Side-chain substitutions in a minibinder against a Corynebacterium nitroreductase

The starting design was a 63-residue minibinder that lay against its target, a nitroreductase from Corynebacterium, by way of a loop and its second helix. All structures and binding outcomes described here were computed by a predictive model rather than measured.

Target sequence: MSLSVVEAITNRRATRKYTDEAPTPELIDKIVDLALEAPSAFNAQQREIVVITDPAQKQKLYEASHQKQFLTAPVTFIAVARVENEPEDLEEILGTERAERVAGFINGRSIQQAREATLRDASLAAAFLILAAQAEGLSTSPTTGWDEEKVKEAIGLGGREDRAIALVIATGFPNEQPEHPGRLQNRRIDNSY

Starting binder sequence: RKINYEYLRKKFPDDPAVNSGYILDQGDYSDEEVEDFANFLRDYLGKKYSKEEVEEIVKEVKK

This is the structural model for those sequences.
């Protein structure tokens, strides 16, 4: 009973109240697999999805942000950028010839360039995740406004400078219907058609 | 209720934890959510600022 892409996009709202029903591990895995279909620079896949269902980890996410939906959501997804100029898995992903070429492009990046590129990749995966969840009847609360180091600590990445948090996304079956927040129609530039 | 992000961007231009939003797509927060954000600021900024300084910031944020 999946929604079409158009329905998922148009129906999506920032939802912070959920029923007590938890998505099954199979549904969670499906959503993560769909999120990881997102494009990435060079297909180097410098992003990860972390899944939180454990109450102690939920408490740590709450302490990082004071957002109560992290306590009540049955699952929270975290989109993480792999800020790596020398990724160890590049040959496994791309094969030898392309991995050598791509390694040459990325190993000279500044830390800021690497963060920008990989946070973009992680944000694309997060957007795919949000829509995949919506299509399966779930709703999400994508968030910023957290202590990044506390988020990293909650997922075993404390102190890692080669990881960055793109979004923290509380998820569950909806128990509210938020109003549409409004979209400005003139956010188009140089429309010549 | 609104969170005064114009004030936060001016005071903390390089800190996205406080100046870049809280819940995406959310421009209007409940009173509870505003107090939750104030408590986040107390914890997060309290590591660097005095209690008095943080409470002045919270007051401006709620305007």
């Amino acid at each position: 009973m999946s929604l079409s892409v158009v329905e998922a996009i148009t129906n999506r709202r920032a939802t912070r109240k959920y029923t007590d029903e938890a998505p099954t591990p199979e549904l969670i895995d499906k959503i993560v697999d769909l999120a990881l279909e997102a494009p990435s620079a060079f297909n180097a896949q410098q992003r990860e999805i972390v899944v939180i269902t454990d109450p102690a980890q939920k408490q740590k996410l709450y302490e990082a942000s004071h957002q109560k939906q992290f306590l009540t959501a049955p699952v929270t997804f975290i989109a993480v950028a792999r800020v790596e100029n020398e990724p160890e898995d590049l040959e496994e992903i791309l094969g030898t010839e392309r991995a050598e070429r791509v390694a040459g492009f990325i190993n000279g990046r500044s830390i800021q360039q690497a963060r920008e590129a990989t946070l973009r990749d992680a944000s694309l995966a997060a957007a795919f995740l949000i829509l995949a969840a919506q299509a399966e009847g779930l709703s999400t609360s994508p968030t910023t406004g957290w202590d990044e180091e506390k988020v990293k600590e909650a997922i075993g990445l404390g102190g890692r400078e080669d990881r960055a948090i793109a979004l923290v996304i509380a998820t569950g079956f909806p128990n509210e219907q938020p109003e549409h927040p409004g979209r400005l129609q003139n956010r188009r530039i140089d429309n010549s058609y | 209720r609104k969170i005064n992000y114009e004030y936060l961007r001016k005071k903390f231009p390089d800190d996205p934890a406080v100046n870049s939003g809280y819940i995406l797509d959310q421009g209007d927060y409940s009173d509870e959510e505003v107090e939750d954000f104030a408590n986040f600021l107390r914890d997060y900024l309290g590591k660097k600022y005095s209690k008095e300084e943080v409470e002045e910031i919270v007051k401006e944020v709620k305007k």

The binder's loop, from Ser20 to Asp25, ran alongside target residues Pro142 to Gly145, made backbone hydrogen bonds with that stretch, and reached target Arg12, Arg16 and Arg183. The second helix lay across target residues Ala64 to Lys68 and extended to target Asp147. Each trial altered the best design so far, called the reference, and was compared with it.

1. The first trial made p.Ala17Leu in the binder's loop, where alanine only grazed target Gly145 and Trp146. The substitution was predicted to impair binding severely. No reliable placement of the binder emerged, so there were no new contacts to explain the result. Leucine may have been too large for the space.

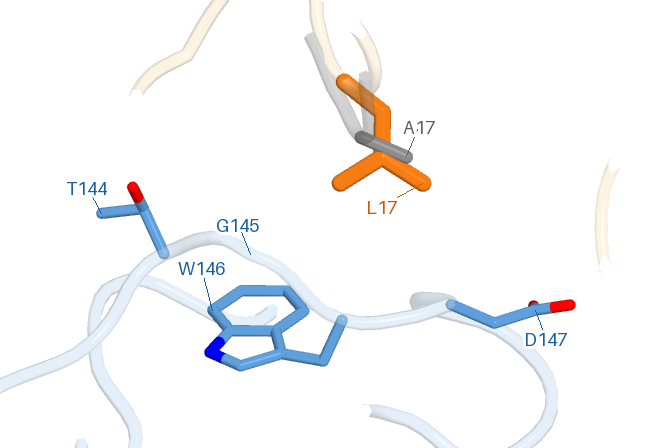
Close-up of p.Ala17Leu, with the old side chain in gray, the new one in orange, and target Thr144 to Asp147 in blue. In every panel, a dashed line is a polar contact in that particular model; the discussion ignores those that don't recur across predictions.

2. In the second helix, p.Phe40Ile replaced a ring that nestled between target Ala64 to His66 and Gly145 to Asp147. The modelled interface deteriorated sharply, and the binder had no well-defined position on the target. A shorter, beta-branched side chain probably could not span the two segments as the flat ring had.

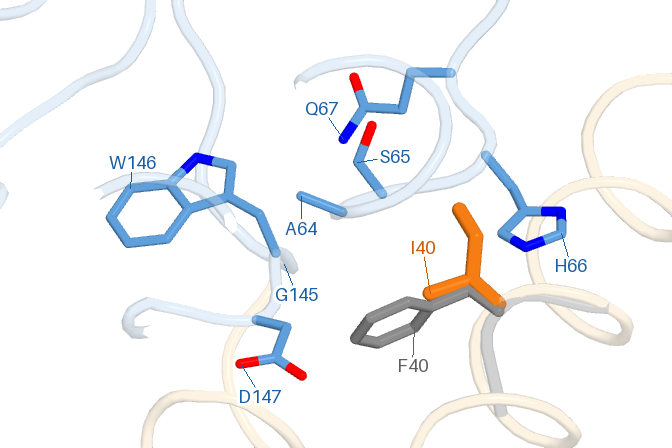
The p.Phe40Ile variant laid onto the earlier design's pose, with target Ala64 to Gln67 and Gly145 to Asp147.

3. The substitution p.Tyr22Lys changed a loop tyrosine that hydrogen-bonded to the backbone of target Ser65 and His66, rested against Gln67 and Gly145, and bonded through its own backbone to Gln67 and Thr144. It was expected to reduce affinity. Lysine kept the Gln67 packing and the Thr144 bond but lost the rest, and binder Leu24 came away from target Thr143 and Thr144. The rigid ring and its hydroxyl seem to have helped seat the loop.

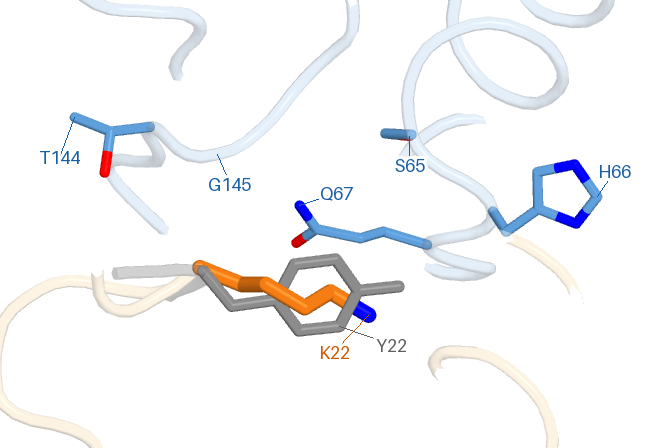
Target Ser65, His66, Gln67, Thr144 and Gly145 around p.Tyr22Lys.

4. With p.Asp36Thr, threonine replaced a helix aspartate that formed a salt bridge with target Lys68. This was predicted to be deleterious. Threonine leaned on target His66 and Gln67 instead, while binder Tyr22 lost its hydrogen bonds to target Ser65 and His66. The added packing apparently did not make up for the charge pair.

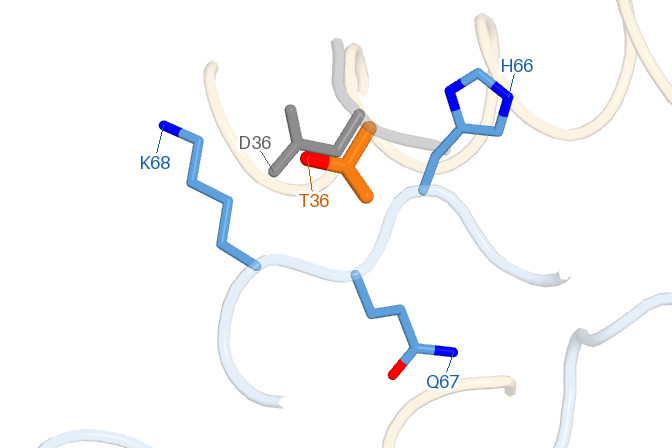
The p.Asp36Thr site beside target His66, Gln67 and Lys68.

5. Back in the loop, p.Ile23Trp replaced an isoleucine that lay against target Arg16. Binding was predicted to improve, and this design became the reference. Tryptophan kept the Arg16 contact and also reached target Gln67 and Thr143. Among other shifts, binder Asp25 met target Ala14, and binder Asp43 paired with target Lys150. The broad indole, a good stacking partner for arginine, likely covered surface beyond the reach of isoleucine.

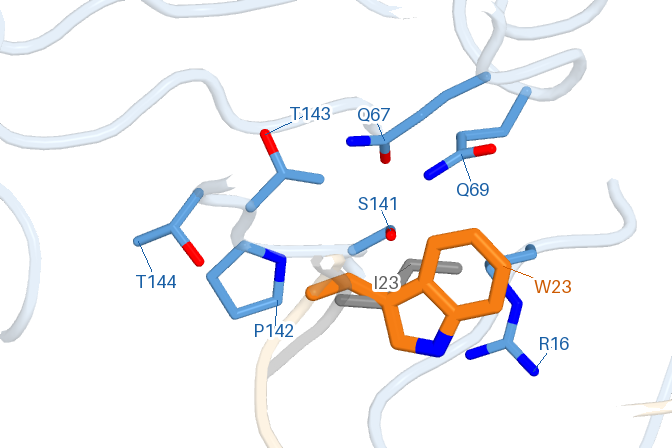
View of p.Ile23Trp with target Arg16, Gln67, Gln69 and Ser141 to Thr144.

6. On the Trp23 reference, p.Lys47Tyr exchanged a helix lysine that formed a salt bridge with target Asp147 but also sat near the like charge of target Lys150. A large loss of affinity was predicted. Tyrosine found no lasting partner on the target. The attraction to Asp147 presumably outweighed any repulsion from Lys150, although this local change did not fully explain the size of the effect.

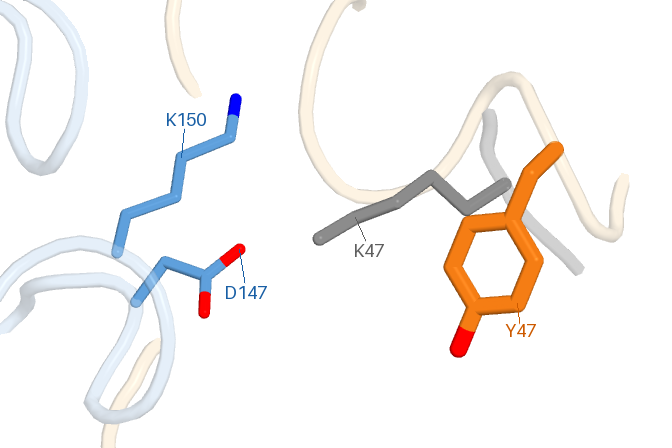
Target Asp147 and Lys150 near p.Lys47Tyr.

7. Next, p.Tyr22Trp enlarged the ring that hydrogen-bonded to the backbone of target Ser65 and His66 and lay on Gln67. The modelled interface deteriorated. Tryptophan touched target His66, Gln67 and Gly145 and bonded to the backbone of Thr144 and Gly145, but the hydroxyl's bonds were gone, and binder Trp23 lost contact with target Gln67 and Thr143. The larger ring may have displaced its neighbour.

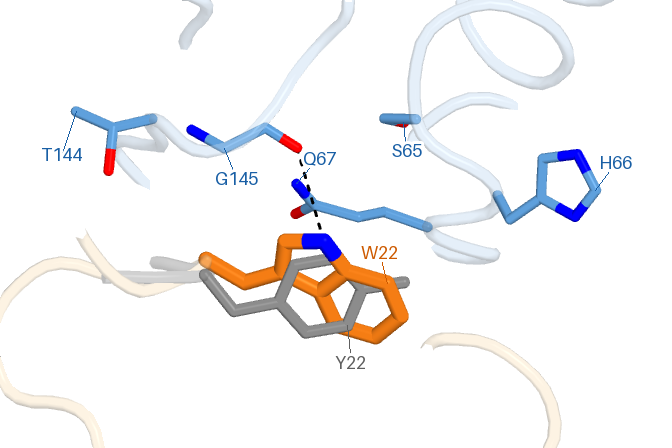
Close-up of p.Tyr22Trp among target Ser65 to Gln67, Thr144 and Gly145.

8. The substitution p.Phe40Leu put an aliphatic side chain where, in this reference, the ring contacted target Ala64, Ser65, His66 and Trp146. It was predicted to be strongly deleterious, and the binder could not be placed with confidence. Leucine suits helices and lacks the beta branch of isoleucine, so the missing ring was the likelier cause in both cases.

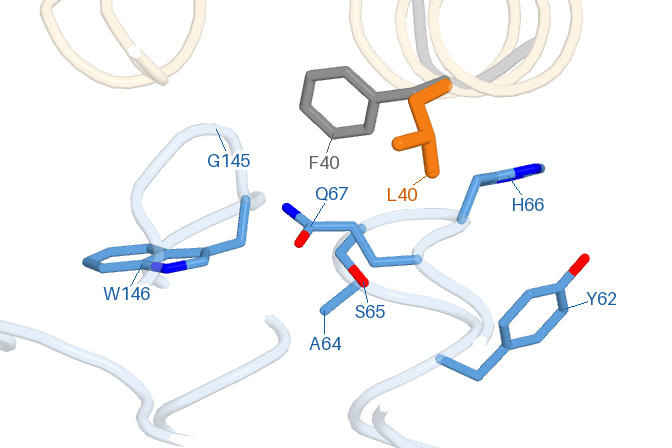
The p.Phe40Leu variant overlaid on the earlier design's pose, with target Tyr62, Ala64 to Gln67, Gly145 and Trp146.

9. One residue earlier in the helix, p.Asn39Thr altered an asparagine that only brushed target His66 in the reference. The change was predicted to impair binding. Threonine packed against His66, and binder Asp25 gained a contact with target Pro181, so the contacts did not account for the outcome. One possibility is that beta branching fitted this part of the helix poorly.

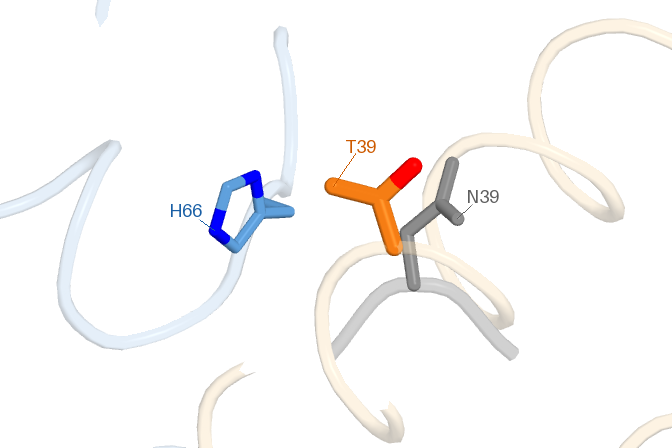
The p.Asn39Thr site next to target His66.

10. With p.Phe40Asn, a small polar amide took the place of the ring lying on target Ala64, Ser65, His66 and Trp146. Affinity was expected to fall steeply, and no dependable bound arrangement was found. Polar and aliphatic replacements had now fared alike, suggesting that the site needed the size and flat face of phenylalanine.

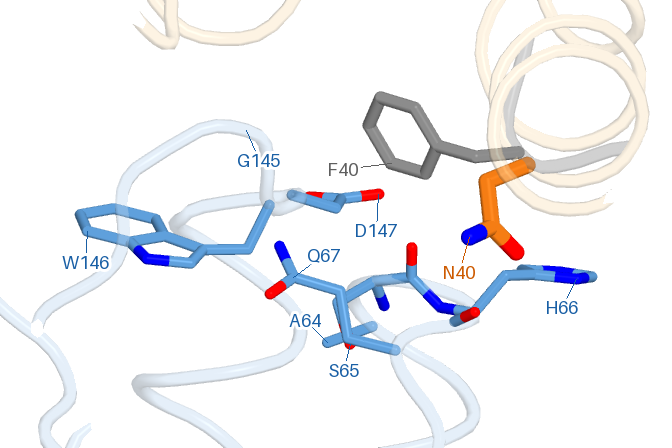
The p.Phe40Asn variant set on the earlier design's pose, with target Ala64 to Gln67 and Gly145 to Asp147.

11. In p.Asp36Leu, the aspartate paired with target Lys68 gave way to a nonpolar residue of similar shape. The modelled interface deteriorated greatly, leaving the binder's position uncertain. Leucine offers neither a charge nor a hydrogen-bonding group to lysine, which may be why it cost more than threonine had on the starting design.

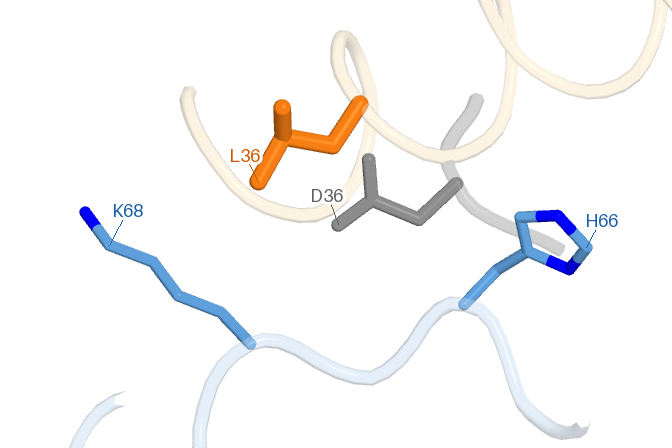
View of p.Asp36Leu with target His66 and Lys68.

12. The substitution p.Ala17Pro returned to the loop alanine that lightly touched target Gly145 and Trp146. It was predicted to impair binding markedly. Proline made no persistent target contact, binder Gly21 lost its hydrogen bond to target Thr144, and binder Tyr22 lost those to target Ser65 and Gln67. Together with the leucine result, this suggested that alanine supported a loop shape intolerant of extra bulk or backbone constraint.

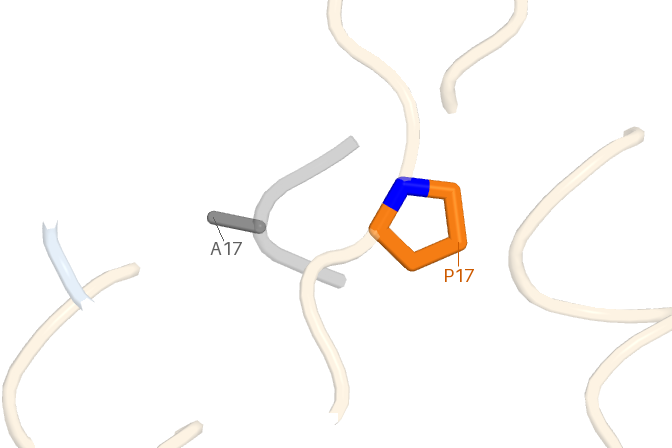
The p.Ala17Pro site, with the old binder laid onto the new pose and no target residue near enough to draw.

13. Further along the loop, p.Gly21Ser added a side chain to a glycine whose backbone hydrogen-bonded to target Thr144 and Gly145. The substitution was predicted to be about neutral and was not carried forward. Serine kept only the Thr144 bond, binder Tyr22 settled against target Gly145, and binder Asp43 lost its salt bridge to target Lys150. Binder Lys47 also no longer sat near that like charge, so gains and losses plausibly cancelled.

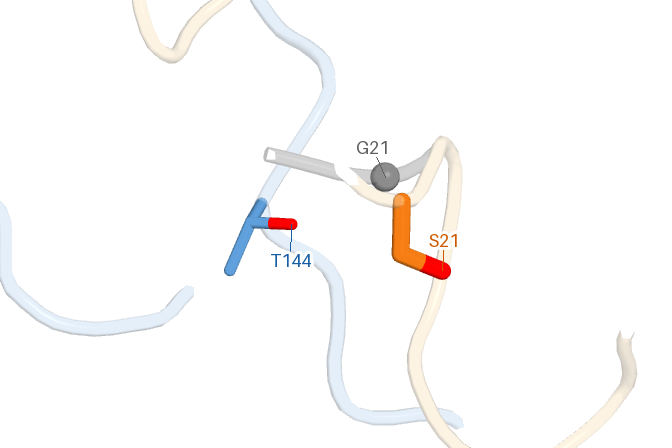
Target Thr144 alongside p.Gly21Ser.

14. With p.Asp25Glu, a methylene group was added to the loop acid that formed salt bridges with target Arg12 and Arg183 and touched Ala14. This was expected to enhance affinity, and the design carrying Trp23 and Glu25 became the reference. Glutamate kept those contacts, hydrogen-bonded to the backbone of Ala14 and packed against target Pro181, although binder Asp43 parted from target Lys150. The extra reach probably let the carboxylate fit more closely while still meeting the arginines.

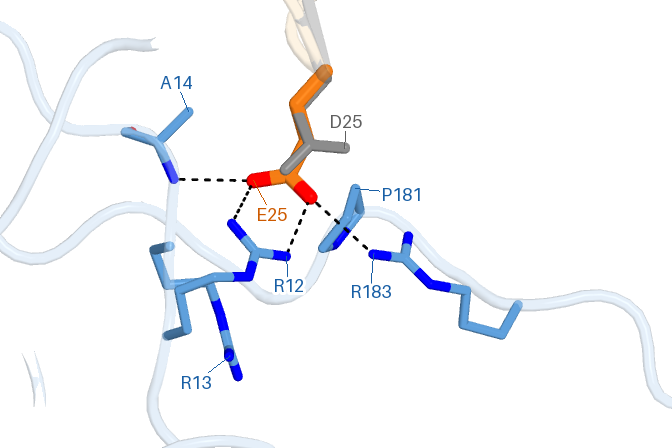
Close-up of p.Asp25Glu with target Arg12, Arg13, Ala14, Pro181 and Arg183.

15. On that reference, p.Asp36Phe put an aromatic ring in place of the acid bridging to target Lys68. The prediction was strongly deleterious, with no trustworthy pose for the complex. Threonine, leucine and phenylalanine all removed the negative charge, pointing to the salt bridge as the likely contribution of this position.

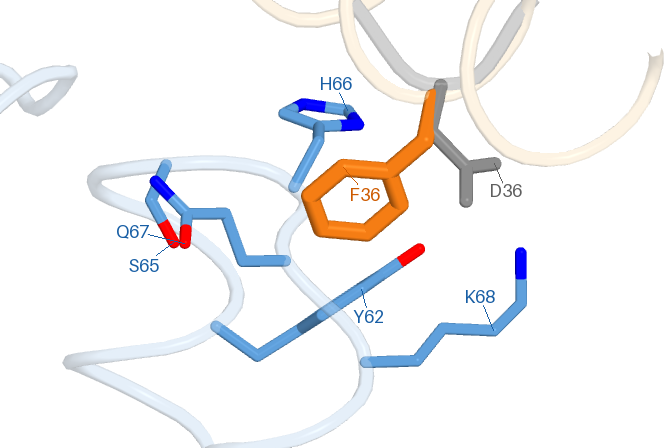
The p.Asp36Phe variant laid onto the earlier design's pose, with target Tyr62 and Ser65 to Lys68.

16. The substitution p.Leu24Gly changed a loop leucine that packed against target Pro142, Thr143, Thr144 and Leu167 and shared a backbone hydrogen bond with Pro142. It was expected to reduce affinity greatly. Glycine merely skimmed target Ala14. Binder Ser20 and Trp23 picked up contacts, but binder Tyr22 lost its hydrogen bonds to target Ser65, His66 and Gln67. More flexible and without its hydrophobic anchor, the loop had probably shifted.

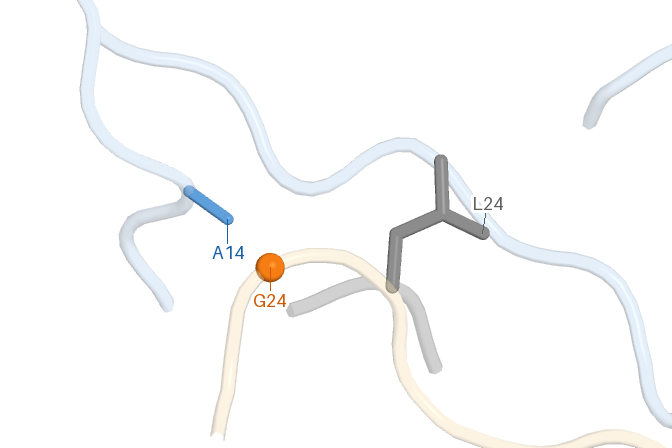
The p.Leu24Gly site and target Ala14, with the old binder laid onto the new pose.

17. With Glu25 now present, p.Tyr22Trp again replaced the tyrosine, which here hydrogen-bonded to target Ser65, His66, Gln67 and Gly145 and rested on Gln67. The modelled interface deteriorated severely. Tryptophan only packed against target His66 and Gln67. Binder Trp23 traded target Arg16 and Gln67 for Pro142 and Leu167, and binder Leu24 lost its backbone bond to target Pro142. As before, a side chain unable to reproduce tyrosine's hydrogen bonds appeared to unsettle its neighbours.

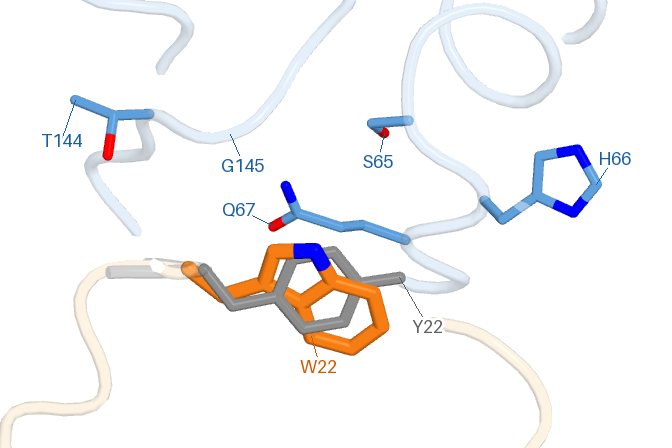
View of p.Tyr22Trp with target Ser65, His66, Gln67, Thr144 and Gly145.

The best design overall was p.Ile23Trp + p.Asp25Glu. It was predicted to bind better than the starting design, and its interface was modelled with confidence.

Final binder sequence: RKINYEYLRKKFPDDPAVNSGYWLEQGDYSDEEVEDFANFLRDYLGKKYSKEEVEEIVKEVKK

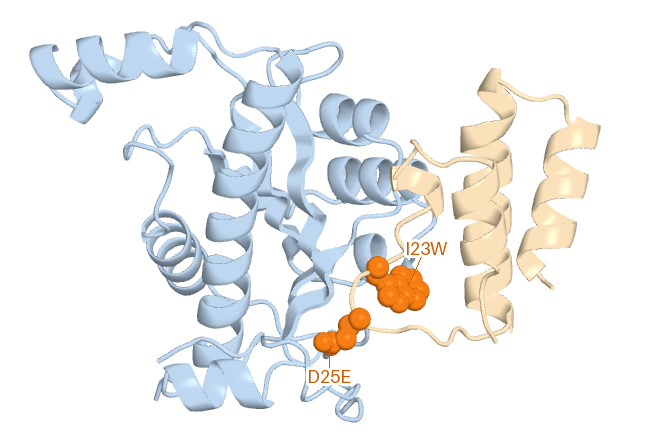
The whole final complex, with the target in pale blue, the binder in pale orange, and the side chains changed by p.Ile23Trp + p.Asp25Glu as orange spheres.

Against this target, the predictions favored a binder loop with tyrosine at position 22 to hydrogen-bond to the backbone of target Ser65 and His66, and a broad aromatic at 23 to cover target Arg16, Gln67 and Thr143. They also favored a hydrophobic leucine at 24 against target Pro142 to Thr144 and Leu167, and the longer acid, glutamate, at 25 to meet target Arg12 and Arg183. On the binder's helix, they favored phenylalanine at 40, flanked by complementary charges: aspartate at 36 for target Lys68 and lysine at 47 for target Asp147.

Serine was tolerated at binder position 21, with no predicted gain. The changes to avoid, by these predictions, were bulk or proline at 17, lysine or tryptophan at 22, glycine at 24, threonine at 39, smaller non-aromatic side chains at 40, and uncharged replacements at 36 or 47.